# Fitting an antibody Fv to a DUF2384 protein

An arginine on a loop between helices is met by both chains of the starting antibody. It belongs to the target, a DUF2384 domain-containing protein from Microbacteriaceae. All structures and binding changes here are computed, and none is confirmed by measurement.

Target: MDVVEYGSWRRAGDEARELTIAQIATRRREVLGVRLVAYIGGEGTTSVVGAWVEGRAVPSADSDARLRTAFHALGILLERWDAVTIQSWFKGMNPLLGDVSPSRFLRERAPEAASDVLVAARFAMIS

Starting Fv: VH: QVKLQQSGAEFVKAGASVKLSCKTSGYDFDMRNIHWVKQSPGQGLEWIGEIDLIFDNINYNQKFKGKATLTVDKSSSTAYMHLNSLTSEDSAVYYCTSLTYSSSSWGQGTTVTVSS VL: DIELTQSPLSLPVSLGDQASISCTSSQSFGLFISLNLRHWYLQKPGQSPKLLIYTTSKRASGVPDRFSGSGSGTDFTLKISRVEAADLGIYFCSQSPGIPYTFGGGTKLEIK

HC and LC mark the binder's heavy and light chains, each numbered sequentially. Every design is compared with the parent sequence, the best one so far.

## LC S34→F, L35→M and L37→D

All three original residues contact target R109; LC S34 also touches target A113, and LC L35 target L97, G98 and F105. Is binding impaired by these substitutions?

Yes, predicted binding is impaired. No reliable pose emerges, so the cause stays open.

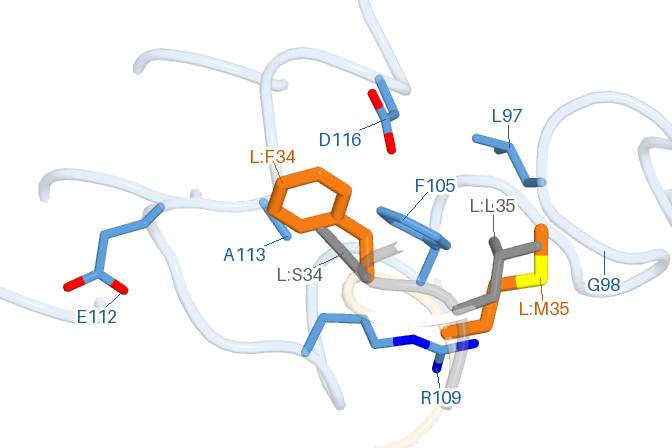
LC L35→M and S34→F near target F105, R109 and A113, with old side chains gray, new ones orange and target residues blue. Dashes in these pictures mark polar contacts in a single prediction; the text counts only contacts that most of the models share.

## HC N59→W

HC N59, in CDR-H2, only grazes target R104. How does predicted affinity change with tryptophan here?

It falls sharply, and the model cannot place the binder with confidence. The large ring may lack room.

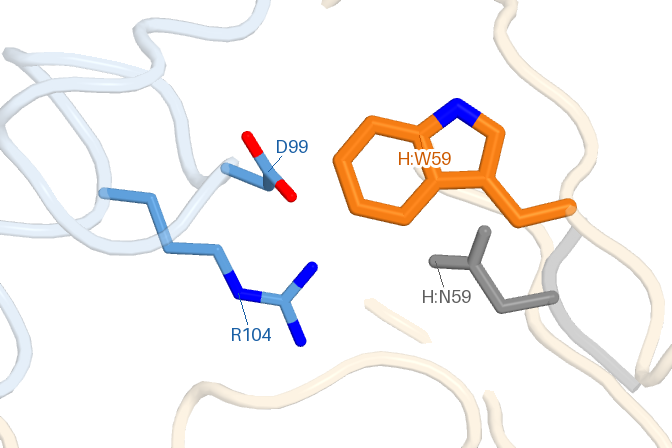
HC N59→W with target D99 and R104.

## HC Y101→I

HC Y101, in CDR-H3, lies against target E108, R109 and A110. Is isoleucine harmful or helpful?

Very harmful, the prediction suggests, with no dependable pose. A short, branched side chain probably cannot cover this stretch as tyrosine's flat ring does.

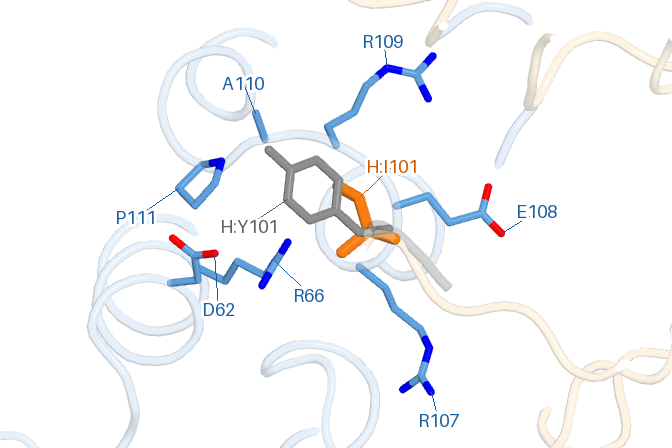
HC Y101→I beside target E108, R109 and A110.

## HC D52→Q, LC F32→H and K58→M

HC D52 brushes target Y39 and R104, LC F32 rests on target L96 and D116, and LC K58 skims target A110 and E112. Would dropping this design mean missing a better binder?

No, predicted binding declines, and the pose is uncertain. Two charges and a hydrophobic ring change together, so none can be singled out.

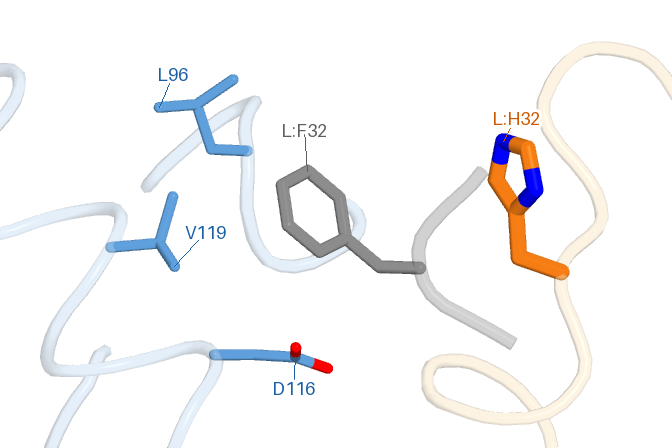
LC F32→H, laid onto the earlier pose, with target L96, D116 and V119.

## HC D28→E, LC L35→V and P97→K

HC D28 touches target T45 and hydrogen-bonds with the backbone of target G44 and T46. LC L35 sits against target L97, G98 and F105, and LC P97 against target R109. Does this variant hold the target any differently?

Yes, its predicted hold loosens, with no trustworthy pose. Lysine near an arginine could be repulsive, and valine has less reach than leucine, but neither is tested alone.

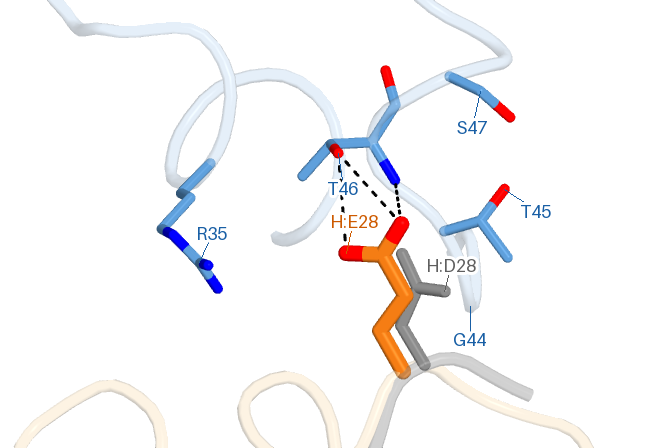
HC D28→E near target G44, T45 and T46.

## HC L53→W

HC L53, in CDR-H2, makes only glancing contact with target R35. Would tryptophan hurt the binder's grip?

Yes, it is predicted to weaken binding greatly, and no pose is convincing. So marginal a contact does not explain the loss; the bulk may disturb the binder's own loop.

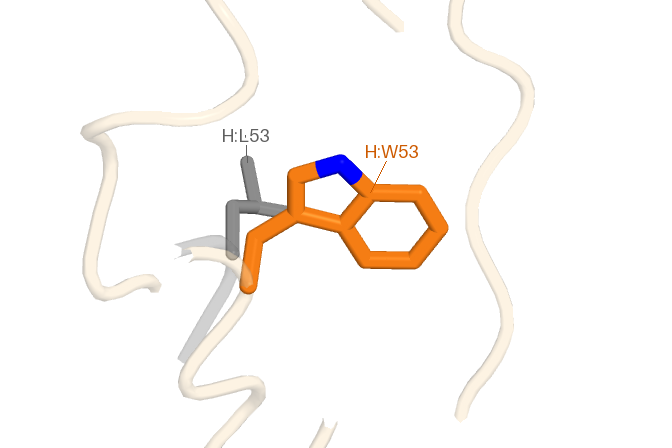
HC L53→W, with no target residue close enough to draw.

## HC D28→T, Y101→W and LC L35→F

HC D28 meets target G44 to T46, HC Y101 covers target E108 to A110, and LC L35 nestles by target F105. Is binding impaired by changing all three?

Yes, severely in the prediction, which yields no settled pose. Two enlarged side chains could crowd the surface around target R109, though no substitution is isolated.

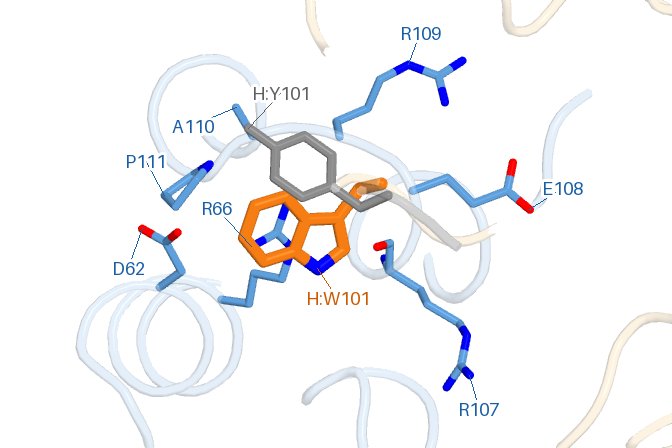
HC Y101→W beside target E108 to P111.

## HC I54→F

HC I54, in CDR-H2, leans on target R35 and Y39. What does phenylalanine do to predicted affinity?

Predicted affinity rises. The ring keeps both contacts and adds target L36, probably covering this helix face more fully. HC Y101 also reaches target P111, while LC F32 leaves target L96 and LC S34 loses its hydrogen bond to target R109. This design becomes the parent sequence.

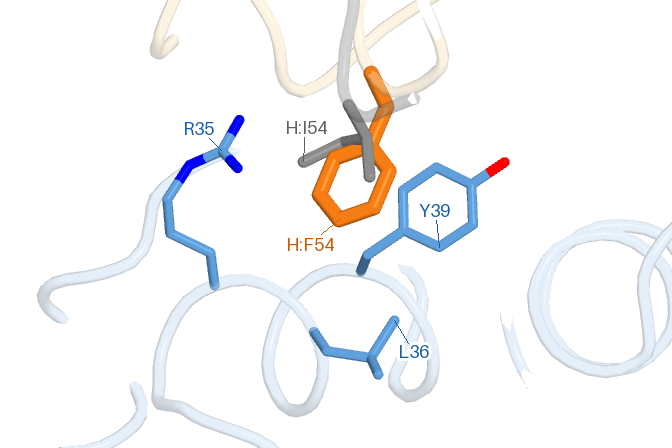
HC I54→F against target R35, L36 and Y39.

## LC S34→G

LC S34, in CDR-L1, now has no steady contact. Is glycine harmful or helpful?

Neither, by prediction. The backbones of LC G34 and I33 hydrogen-bond to target D116, but LC L35 loses its bond to target R109. Gains and losses seem to cancel, and the parent sequence stays.

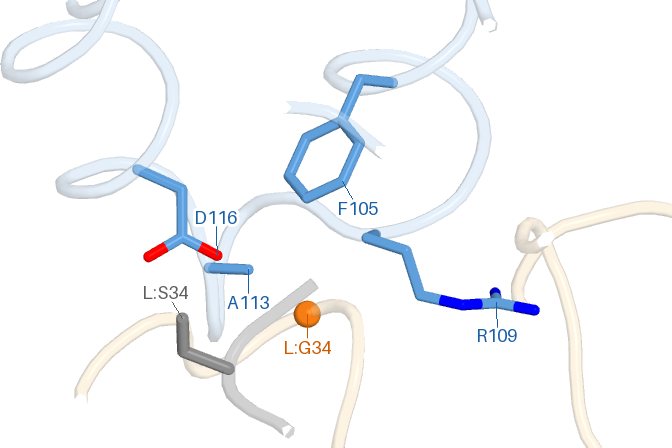
LC S34→G near target R109 and D116, with the old binder laid onto the new pose.

## HC M31→H

HC M31, in CDR-H1, tucks against target A38, Y39 and G44, with its backbone bonded to target R107. Would skipping histidine here mean missing a better binder?

No, predicted binding drops steeply, leaving the pose unresolved. A rigid, polar ring probably fits poorly where a flexible, hydrophobic chain lies.

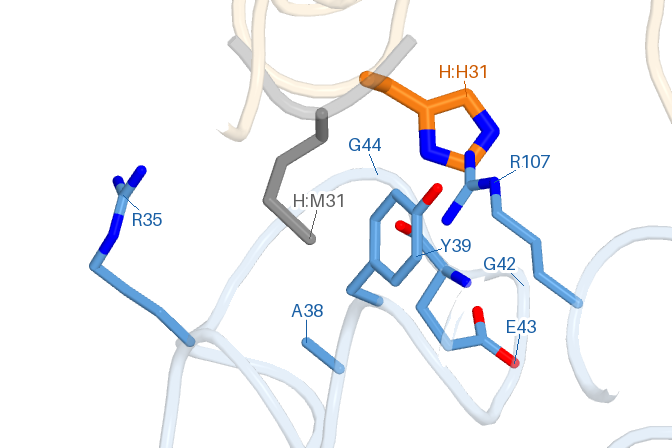
HC M31→H among target A38, Y39, G44 and R107.

## HC M31→K

The same methionine, lying by target A38 and Y39, now becomes lysine. Does the binder hold on any differently?

Yes, it is predicted to hold less well. Lysine forms a salt bridge with target E43, but gives up methionine's packing. The pose shifts, and HC Y27 and D28 lose contacts with target G44. The charge pair apparently cannot repay the lost fit.

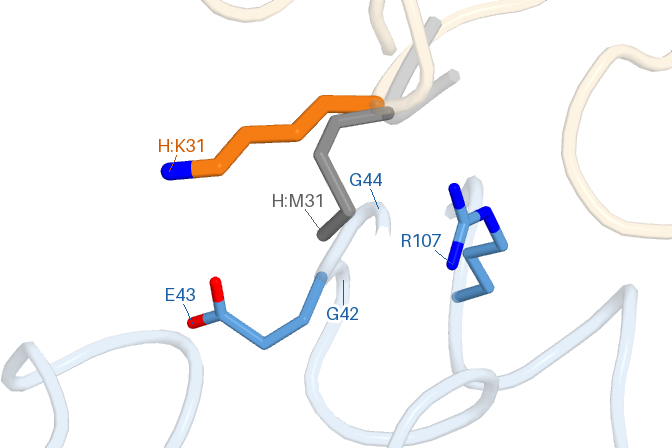
HC M31→K near target E43 and R107, with the old binder laid onto the new pose.

## LC L37→D

LC L37 now just brushes target E108 and R109. Would aspartate on its own hurt the grip?

No, predicted binding holds steady. Aspartate grazes target A110 without pairing with R109, and LC S34 regains its bond to that arginine. The position seems peripheral, and the substitution is not kept.

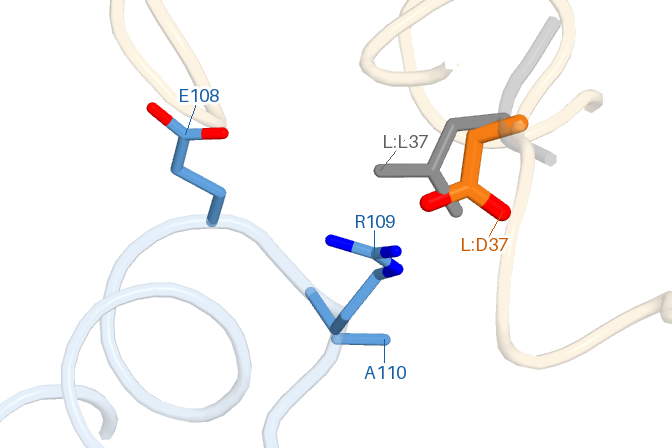
LC L37→D near target E108, R109 and A110.

## HC Y101→R, LC I33→L and S34→G

HC Y101 spans target R109 to P111, while LC I33 and S34 lack steady contacts. Is binding impaired by this combination?

Yes, the model has it impaired. The arginine forms salt bridges with target D62 and E112 but sits near the like charge of target R66; LC L33 touches target D116. Repulsion and the missing ring may outweigh the bridges, though the LC substitutions could contribute.

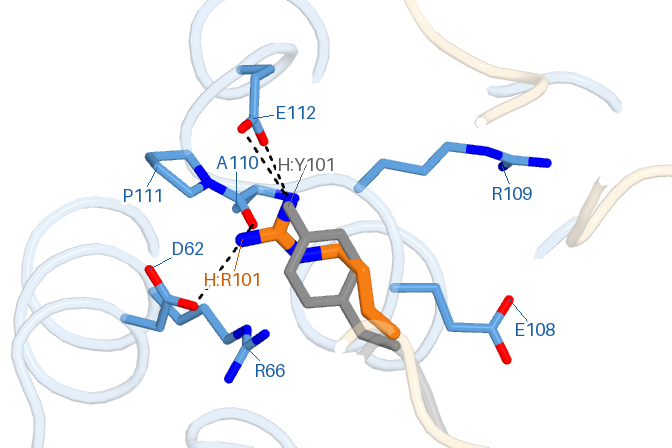
HC Y101→R among target D62, R66 and E112.

## HC N33→T, N57→R and LC S34→G

HC N33 lightly touches target R104 and E108; HC N57 and LC S34 have no steady partner. How does predicted affinity respond?

It rises greatly. HC T33 packs against target R104 and hydrogen-bonds to target E108, HC R57 bonds to the backbone of target K91, and the LC G34 backbone bonds to target R109 and D116. HC D28 loses its hydrogen bonds. Glycine alone is neutral, so the HC substitutions probably matter, though their shares are unknown. All three enter the parent sequence.

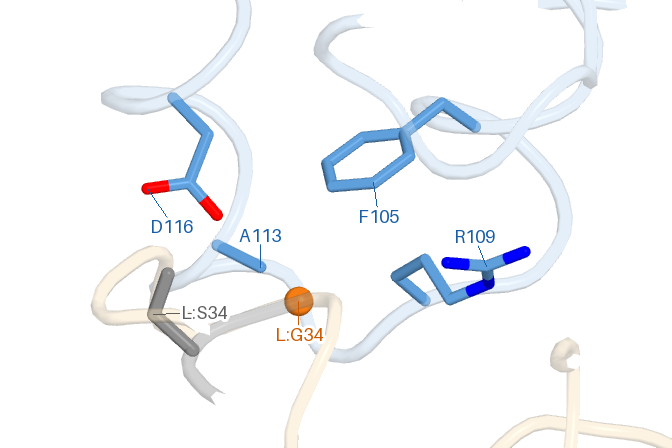
LC S34→G by target R109 and D116, with the old binder laid onto the new pose.

## HC F55→R, Y101→P and LC P97→D

HC F55 lies against target Y39, K91, S101 and S103, HC Y101 covers target R109 to P111, and LC P97 skims target G98 and R109. Is replacing them harmful or helpful?

Strongly harmful, according to the prediction. LC D97 gains a salt bridge with target R109, HC R55 bonds to the backbone of target K91, and HC P101 touches target R107. But the pose shifts and HC R57 loses its bond. Removing two aromatic surfaces is a plausible cause.

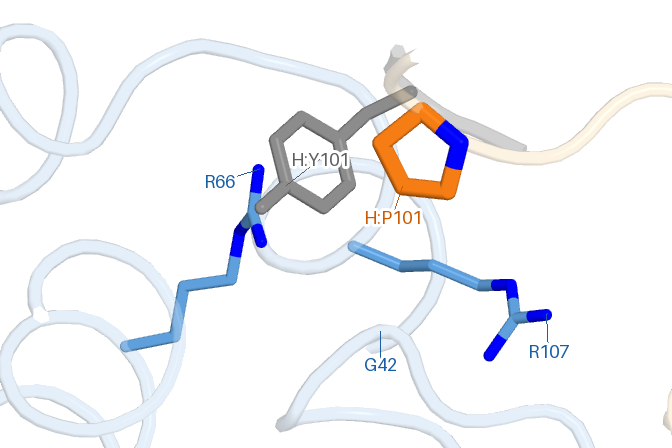
HC Y101→P near target R66 and R107, with the old binder laid onto the new pose.

## HC D28→T

HC D28 now simply rests on target G44. Would passing over threonine mean missing a better binder?

No, predicted binding is about the same. Threonine adds a hydrogen bond to that glycine's backbone, and HC Y101 reaches target E112. The contacts do not explain the lack of gain, and the parent sequence stays.

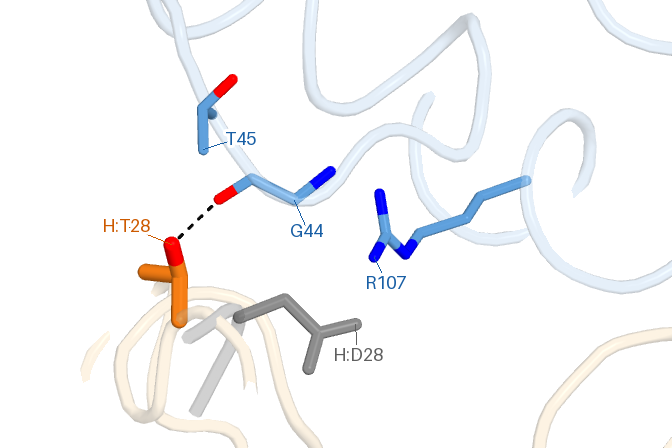
HC D28→T near target G44, T45 and R107.

## What this target wants

The best design carries HC N33→T, I54→F and N57→R with LC S34→G. It is predicted to bind far better than the start, with a confidently modelled interface.

Final Fv: VH: QVKLQQSGAEFVKAGASVKLSCKTSGYDFDMRTIHWVKQSPGQGLEWIGEIDLFFDRINYNQKFKGKATLTVDKSSSTAYMHLNSLTSEDSAVYYCTSLTYSSSSWGQGTTVTVSS VL: DIELTQSPLSLPVSLGDQASISCTSSQSFGLFIGLNLRHWYLQKPGQSPKLLIYTTSKRASGVPDRFSGSGSGTDFTLKISRVEAADLGIYFCSQSPGIPYTFGGGTKLEIK

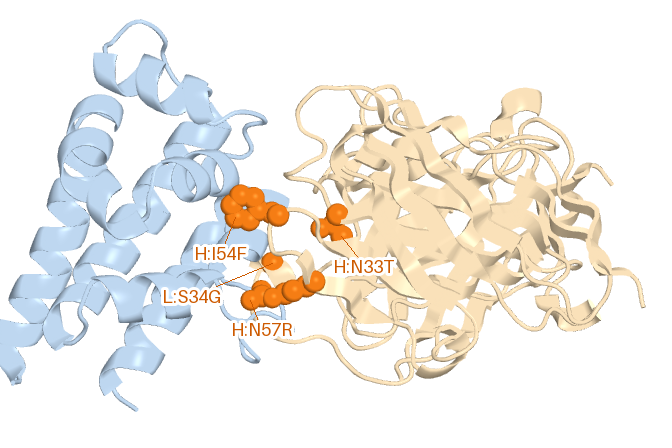
The final complex, with the target pale blue, the binder pale orange and substituted side chains as orange spheres.

The predictions favor hydrophobic packing around target Y39, from flexible methionine at HC 31 and phenylalanine at HC 54 and 55. They also favor tyrosine at HC 101, over target R109 to P111; every design replacing it fares worse, although only isoleucine is tested alone.

Polar contacts complete the modelled interface. HC E50 and D52 pair with target R104, and LC K58 with target E112. Threonine at HC 33, arginine at HC 57 and glycine at LC 34 are favored as a set, with the CDR-L1 backbone bonding to target R109 and D116 while LC F32 covers target L96, L97 and V119.

The predictions argue against tryptophan at HC 53 or 59, histidine or lysine at HC 31, and trading established packing for a new salt bridge.